Changes to a minibinder against a uracil-DNA glycosylase-like domain

The binder covered a largely helical surface of a uracil-DNA glycosylase-like domain-containing protein. Alanine, isoleucine and leucine side chains formed a nonpolar patch on the target's helices, bordered by charged residues and by a loop carrying both acids and lysines. The 92-residue binder laid its second helix along the patch, with its first helix beside the loop and its third at another edge. All structures and binding outcomes described here were predicted by computation, and none was measured.

Target sequence: MLISSHLNKYRQTILELPEDKKLSKAELLASDLLMKRSGLLEMYYAPHNEYVNPAAKVVIIGITPGWTQLRIALQAAKAGLKAGLSDEAVCRLAKEAAGFAGTMRTHLTDMLDALELHRYLGAESCGDLFQDQHELLHTTSLLRFPVFVAGNNYNGTHPHLLTNPFLNQTALRSLQDELSLMNQPIIIPLGKNVEQVLQQLAADGVLDARDCLWGFPHPSGANGHRHKQFASHQESMRNKIRALSGK

Starting binder sequence: SESEVLKFVRRLIKAIKKRQKEFRSDDDGDDDDDDDDDIIIKVIIYARIDKFVADSSDGPFVDALRDIVDNFRSLTLSDLKKRLQSIKSRMS

Backbone model:
Amino acid sequence: MLISSHLNKYRQTILELPEDKKLSKAELLASDLLMKRSGLLEMYYAPHNEYVNPAAKVVIIGITPGWTQLRIALQAAKAGLKAGLSDEAVCRLAKEAAGFAGTMRTHLTDMLDALELHRYLGAESCGDLFQDQHELLHTTSLLRFPVFVAGNNYNGTHPHLLTNPFLNQTALRSLQDELSLMNQPIIIPLGKNVEQVLQQLAADGVLDARDCLWGFPHPSGANGHRHKQFASHQESMRNKIRALSGK
Amino acid sequence: SESEVLKFVRRLIKAIKKRQKEFRSDDDGDDDDDDDDDIIIKVIIYARIDKFVADSSDGPFVDALRDIVDNFRSLTLSDLKKRLQSIKSRMS
């Protein structure tokens, strides 16, 4: 389902994006997709996080979409609009296209399978969440729309999300709205920066801390501490999943 | 008609080759973008197949295109190209 309707405003700008060549960062950042600016912070429209899967049993949460995810989401949305798909189908297509791929998907799958999440879901592997079992998965971000700091990807610090009033207010409202549509999914925060925000939301009564897999490392290949972080929290996270399955 | 399906499949194969060429020529030296380019090309072709199938009467070649739509998430760009070539070959 769609949780917002910003696509209507940006439809023509998306349709005018180049299709026959690789979309450059400079072309995008010069476009009419800028939603808000606060000092060096710039927020750009992307369609994929307007789609919410209310049937999801698993929610994976990052900080905000990066440049790569924004490029893919916009090209997918353009393709869907040109094909005459509905606004929901366009945003869903953009979500599925901008989802985890390559080594990051492999790292996610390996860690989630080691936690036995696939057993709880009745799947052979958590890799199925990106294929035949995609109805069980929702991916989102604390900031639904891409945020850049002086033209660079925002990673949750400098400024810190919780201490910047603009970012904090936006993140809290967006995530509350999404989670309210779901029936207590397992929540997977991608890394410490996301975890810190979710711990604050749990303390404020916005979500149940028992639904969160605390200590889950960011799956990026650039995270050199991933294996150690995972090993340190593996048993705690596995036990939480077992408790949810009623075992 | 079969003639319309063949024209469509030929256009898709041409479109894939054109975009692969254009995306490679724009490579800025960041080698981690190759999967992203394939995803974008695949999604463009998927959206066109989905529309064509929705606008078409049933038939064995339209059913083959529908199978591509139904299995899109598990197909690589290479797999998609092979399926389109197979449909083209069967129609020749």
């Amino acid at each position: 389902m769609l949780i917002s309707s910003h696509l209507n405003k940006y439809r023509q700008t998306i349709l005018e994006l180049p299709e026959d060549k690789k979309l450059s960062k400079a072309e995008l950042l010069a476009s009419d997709l800028l939603m808000k600016r606060s000092g060096l912070l710039e927020m750009y429209y992307a369609p994929h996080n307007e789609y919410v899967n209310p049937a999801a049993k698993v929610v994976i949460i990052g900080i905000t979409p990066g440049w790569t995810q924004l490029r893919i989401a916009l090209q997918a949305a353009k393709a869907g609009l040109k094909a005459g798909l509905s606004d929901e189908a366009v945003c869903r297509l953009a979500k599925e296209a901008a989802g985890f791929a390559g080594t990051m998907r492999t790292h996610l799958t390996d860690m989630l399978d080691a936690l036995e999440l696939h057993r709880y879901l009745g799947a052979e592997s958590c890799g199925d969440l990106f294929q035949d079992q995609h109805e069980l998965l929702h991916t989102t971000s604390l900031l639904r729309f891409p945020v850049f700091v002086a033209g660079n990807n925002y990673n949750g610090t400098h400024p810190h999300l919780l201490t910047n009033p603009f970012l904090n207010q936006t993140a809290l409202r967006s995530l509350q709205d999404e989670l309210s549509l779901m029936n207590q999914p397992i929540i997977i925060p991608l890394g410490k920066n996301v975890e810190q925000v979710l711990q604050q939301l749990a303390a404020d009564g916005v979500l149940d801390a028992r639904d969160c897999l605390w200590g889950f490392p960011h799956p990026s290949g650039a995270n050199g501490h991933r294996h150690k972080q995972f090993a340190s929290h593996q048993e705690s996270m596995r036990n939480k999943i077992r408790a949810l399955s009623g075992k | 008609s079969e003639s319309e399906v063949l024209k469509f499949v030929r256009r898709l194969i041409k479109a894939i080759k054109k975009r692969q060429k254009e995306f490679r020529s724009d490579d800025d030296g960041d080698d981690d973008d190759d999967d992203d380019d394939d995803i974008i090309i695949k999604v463009i072709i998927y959206a066109r197949i989905d529309k064509f199938v929705a606008d078409s009467s049933d038939g064995p070649f339209v059913d083959a295109l529908r199978d591509i739509v139904d299995n899109f998430r598990s197909l690589t760009l290479s797999d998609l190209k092979k399926r389109l070539q197979s449909i083209k070959s069967r129609m020749s």

A script chose the changes, and each mutant was made from the running best, initially the starting binder, and compared with it.

1. The first mutant combined R to M at position 19 with D to E at position 37. Binder R19, in the first helix, had formed a salt bridge with target E19, and binder D37, in the second, had paired with target K22 and R71. Together the changes left predicted affinity about the same, and neither was kept. M19 made no lasting contact, while E37 retained the aspartate's salt bridges and also lay against K22. The bridge from position 19 may have been dispensable, or the longer acid may have offset its loss.

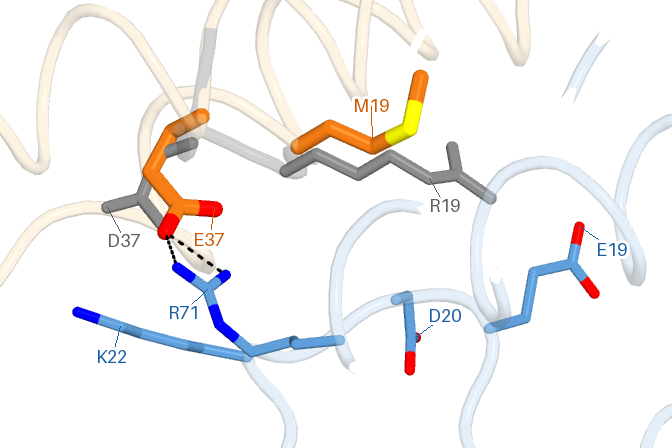
D to E at position 37 and R to M at position 19, with old side chains in gray, new ones in orange, and target E19, D20, K22 and R71 in blue. Each close-up shows one of several predicted models, with close polar atoms joined by dashes; only those that persist from model to model count as bonds in the text.

2. The next change was V to A at position 43, in the second helix, where valine had rested against target A76, L93 and A97. This variant was predicted to bind more strongly and became the running best. A43 touched only A76, so the gain did not come from added contact. The branched valine may have been too bulky for this spot, with a lone methyl group letting the helix settle more comfortably.

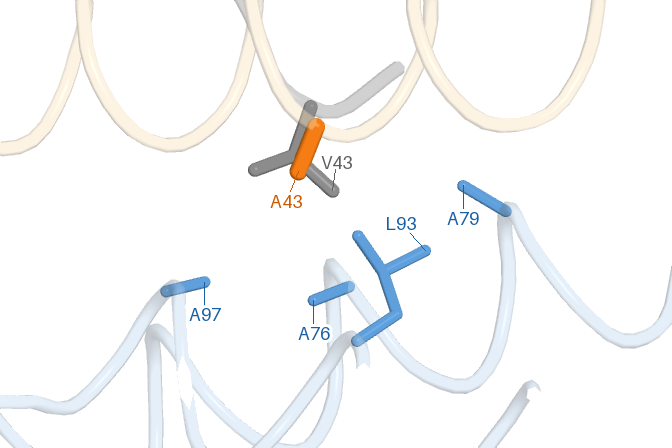
V to A at position 43, shown with target A76, A79, L93 and A97.

3. A loop residue was replaced, D to P at position 26. The aspartate had only grazed target K22. In terms of predicted binding, the mutant was on par with the running best, and it was set aside. P26 had no consistent partner on the target. Neither the negative charge nor the backbone freedom that proline removes appeared to matter much at this peripheral site.

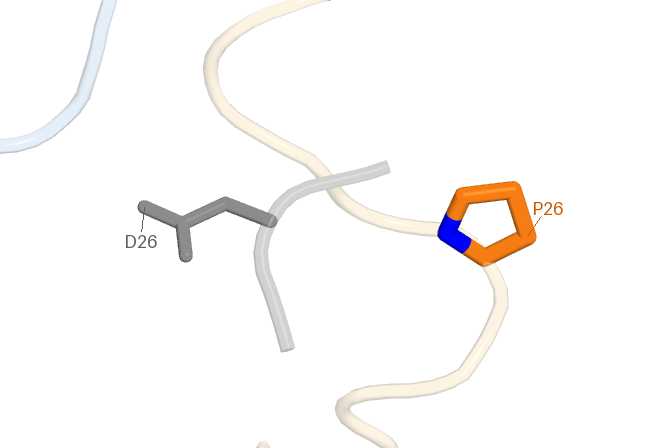
D to P at position 26, with the old binder superimposed on the new pose and no target residue near enough to draw.

4. This mutant paired E to R at position 22 with D to N at position 33. Binder E22, in the first helix, had brushed target D20, and binder D33, in the second, had brushed target R71. The pair raised predicted affinity, and both changes were carried forward. R22 still touched D20 only lightly, N33 lay against target K22, and binder A47 lost contact with target A79. Removing an acid from beside D20 could have relieved repulsion, but the two changes were not tested separately.

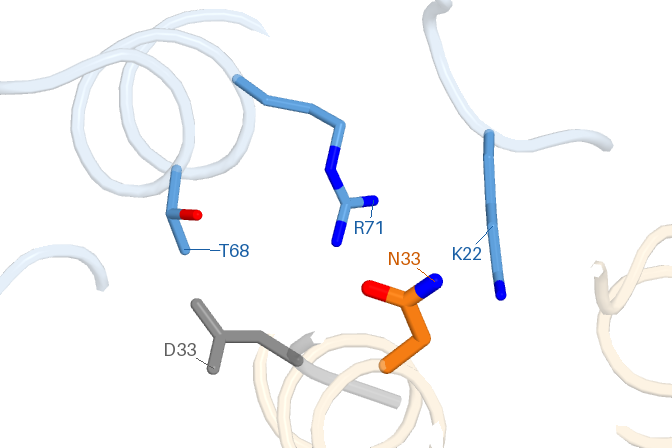
D to N at position 33, shown with target K22, T68 and R71.

5. The changes were F to Y at position 23 and K to Q at position 51. Binder F23, in the first helix, had lain against target D20 and K21, while binder K51, in the second, had skimmed target A83, G84 and L85. The variant was a weaker predicted binder than the running best and was dropped. Y23 kept contact with K21 alone, Q51 rested on A83, and binder D50 parted from target L85. Either end of the interface could have been responsible.

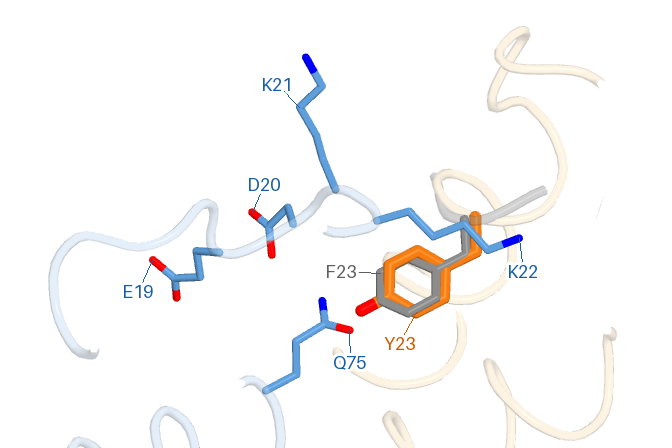
F to Y at position 23, shown with target E19, D20, K21, K22 and Q75.

6. F to Y at position 23 was next combined with D to L at position 50. The phenylalanine had contacted target D20 and K21, and binder D50, in the second helix, had contacted target L85. Modelled binding was inferior to that of the running best, so neither change was retained. The binder adopted a different pose, in which neither new side chain held a contact. Leucine might have seemed a natural partner for L85, but no such pairing formed.

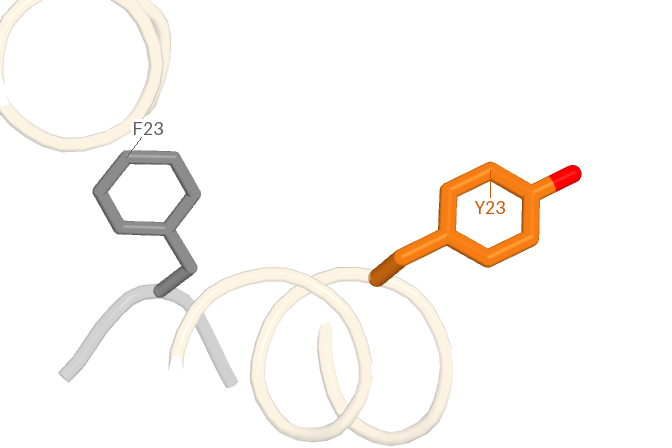
F to Y at position 23, with the old binder superimposed on the new pose and no target residue near enough to draw.

7. F to Y at position 23 was then made alone, adding a hydroxyl to the ring that had lain against target D20 and K21. Predicted affinity was essentially unchanged, and phenylalanine stayed. Y23 touched K21 and formed a hydrogen bond to the backbone of target E19, perhaps compensating for the lost D20 contact. The declines in mutants 5 and 6 therefore probably arose from the accompanying changes, alone or in combination with tyrosine.

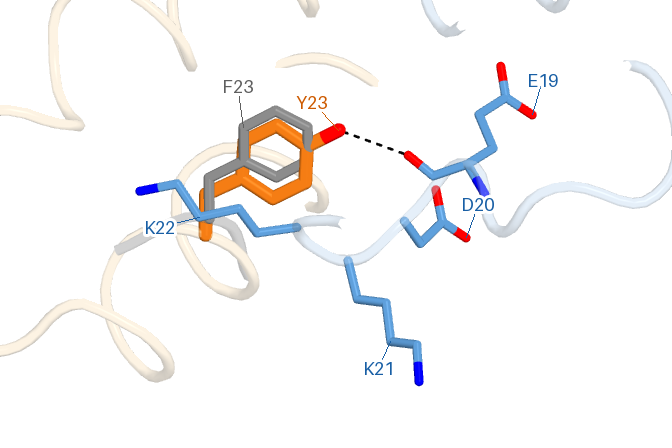
F to Y at position 23, shown with target E19, D20, K21 and K22.

8. K to Q at position 51 was also made alone, replacing the lysine at the fringe of target A83, G84 and L85. This variant was expected to bind more weakly than the running best and was discarded. Q51 lay against A83, binder A47 regained target A79, and binder A43 lost a contact with target L93 present in the running best. Those shifts offered no clear explanation. The lysine's charge may have suited the backbone carbonyls where the target helix ends at A83, although no such bond was seen.

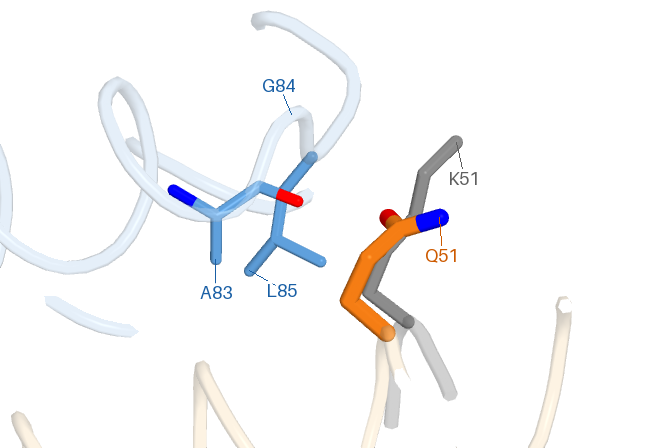
K to Q at position 51, shown with target A83, G84 and L85.

9. The change was R to K at position 19, where the arginine by now formed salt bridges with target E19 and D20. The mutant was level with the running best in computed binding, and arginine was retained. K19 bridged to the same acids, suggesting that either basic side chain could serve beside this loop.

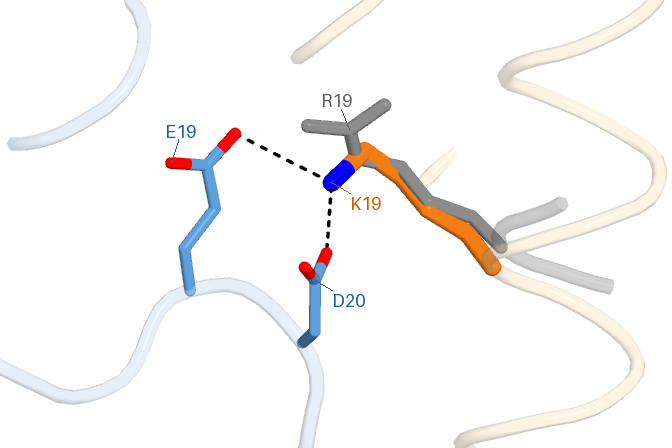
R to K at position 19, shown with target E19 and D20.

10. Two changes fell in the second helix, I to V at position 40 and Y to K at position 46. Binder I40 had sat against target I72 and Q75, and binder Y46 against target L93. They increased predicted affinity, and the mutant became the running best. V40 and K46 kept the same partners, the lysine presumably through its hydrocarbon stem. Binder A47 regained target A79, while binder A43 and D50 lost target L93 and L85, respectively. Slimmer side chains may have seated the helix better, though neither change could be credited individually.

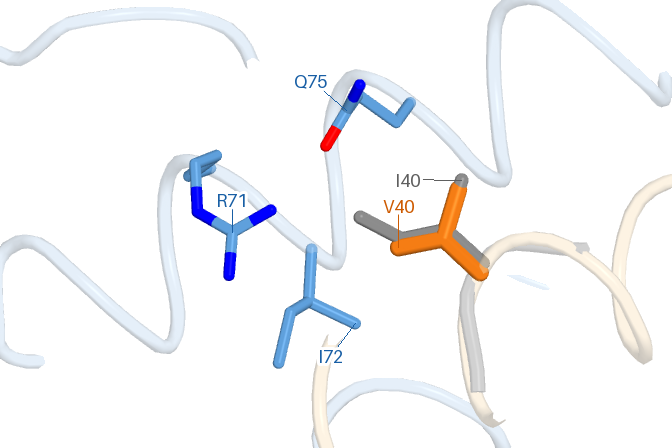
I to V at position 40, shown with target R71, I72 and Q75.

11. This mutant carried F to I at position 23 and D to N at position 36. Binder F23 had contacted target D20 and K21, and binder D36, in the second helix, had formed a salt bridge with target R71 and touched I72. The variant was a far weaker predicted binder than the running best and was rejected. I23 made no sustained contact, and N36 kept I72 but lost the bridge. Binder A43 regained target L93. Loss of the aromatic ring, the negative charge or both could have explained the fall.

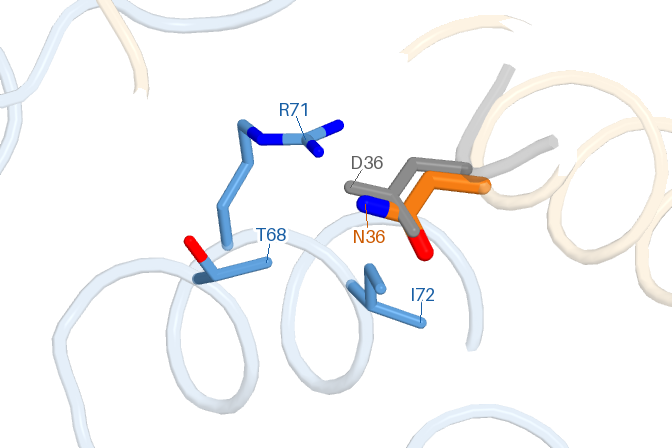
D to N at position 36, shown with target T68, R71 and I72.

12. The change was R to S at position 22. In the running best, this arginine lay against target D20 and formed a salt bridge with it. Predicted binding remained comparable, and the change was not adopted. S22 made a hydrogen bond to the backbone of D20 instead. A positive charge thus seemed optional here, and any contribution of this position to mutant 4 may have come from removing the glutamate.

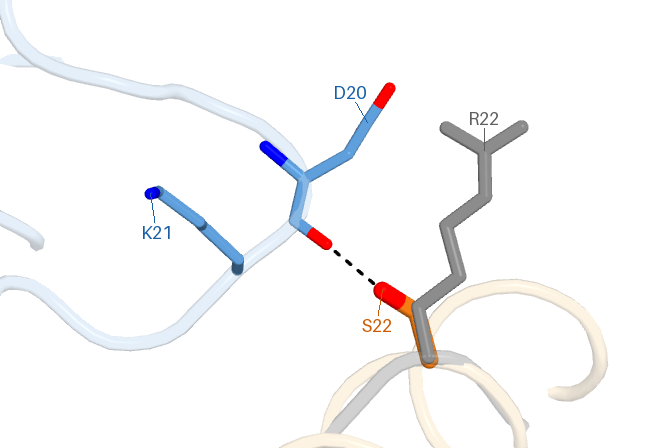
R to S at position 22, shown with target D20 and K21.

13. The next change was A to R at position 43, where alanine faced target A76. It sharply lowered predicted affinity and was not kept. The binder could not be placed on the target with confidence, so no new contacts could be assigned. A long, charged side chain probably could not fit this tight nonpolar site, consistent with the earlier preference for alanine over valine.

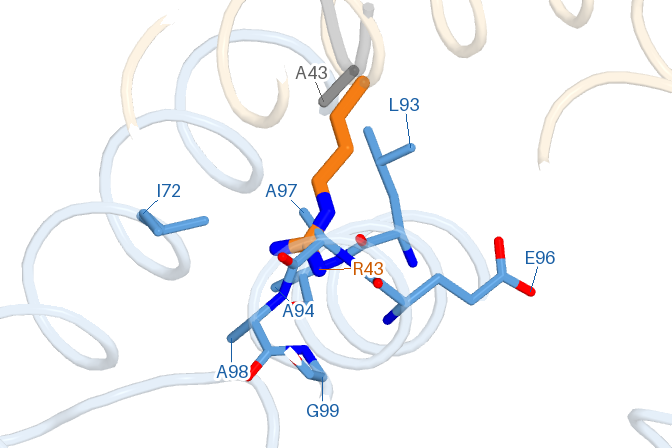
A to R at position 43, with the variant superimposed on the earlier design's pose and shown with target I72, L93, A94, E96, A97, A98 and G99.

14. In the third helix, I to V at position 68 shortened a side chain that had made no regular contact with the target. The variant was predicted to be a stronger binder and took over as the running best. V68 also stayed clear of the target, so contacts did not explain the gain. An effect on the packing of the binder's own helices was possible.

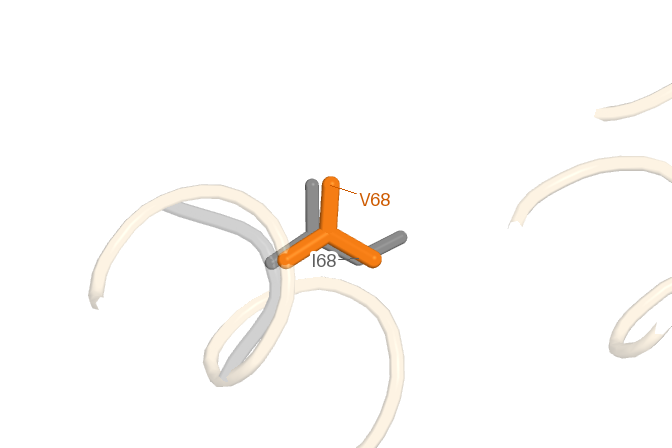
I to V at position 68, with no target residue near enough to draw.

15. F to Y at position 23 was made in this new background, where the phenylalanine still rested on target D20 and K21. The mutant matched the running best in modelled binding and was not carried forward. Y23 kept both partners, without the hydrogen bond of mutant 7, and binder R48 was no longer close to the like-charged target K82. The ring, more than the hydroxyl, seemed to be the useful feature.

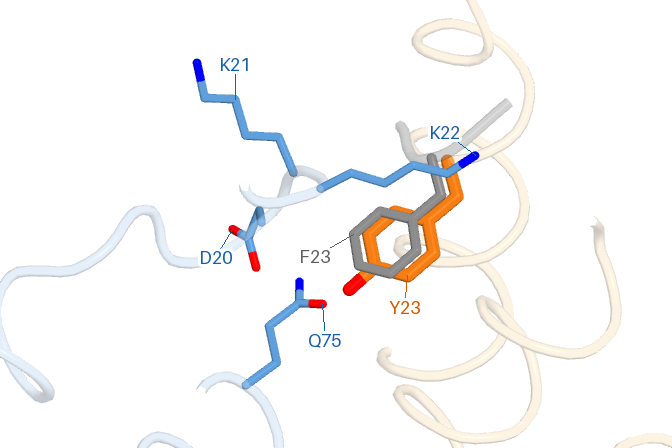
F to Y at position 23, shown with target D20, K21, K22 and Q75.

16. K to Q at position 51 was made in the same background, where the lysine lay against target A83. Predicted affinity fell steeply, and lysine was retained. Q51 still touched A83, and binder R48 again moved away from target K82, which should if anything have eased repulsion. The contacts did not account for the loss, but every mutant with this glutamine had fared worse, pointing to a role for the lysine's charge or reach.

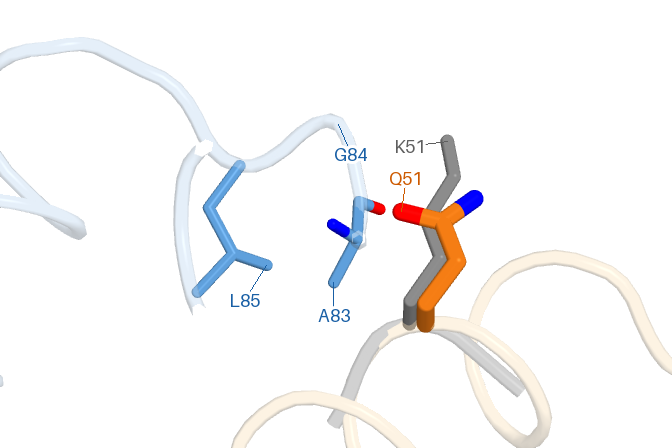
K to Q at position 51, shown with target A83, G84 and L85.

The best design overall was mutant 14, which ranked far above the starting binder in predicted binding and had a confidently modelled interface. It carried R22, N33, V40, A43, K46 and V68 in place of the original residues.

Final binder sequence: SESEVLKFVRRLIKAIKKRQKRFRSDDDGDDDNDDDDDIVIKAIIKARIDKFVADSSDGPFVDALRDVVDNFRSLTLSDLKKRLQSIKSRMS

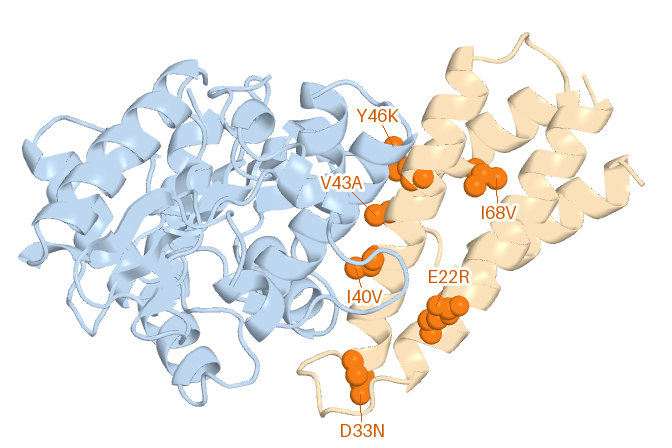
The final complex, with the target in pale blue, the binder in pale orange and side chains that differ from the start as orange spheres.

For this target, the predictions favored a helix presenting compact nonpolar side chains to the central patch. Binder I39, V40, A43, I44 and A47 covered target A97, I72, Q75, A76 and A79, with binder K46 against target L93. Position 43 showed the clearest size preference, with alanine ahead of valine and arginine strongly disfavored. Away from the interface, valine was preferred to isoleucine at binder position 68.

Around the patch, the favored design matched the target's charges. Binder K18, R19 and R22 faced target E19 and D20, although positions 19 and 22 tolerated substitution. Binder D36 and D37 paired with target R71 and K22, respectively, and binder R73, never varied, engaged target E96, Q131 and H134. The predictions also favored lysine at position 51 and accepted either phenylalanine or tyrosine at position 23. They argued against bulk at position 43, glutamine at position 51, giving up the ring at position 23 together with the acid at position 36, and, less certainly, leucine at position 50.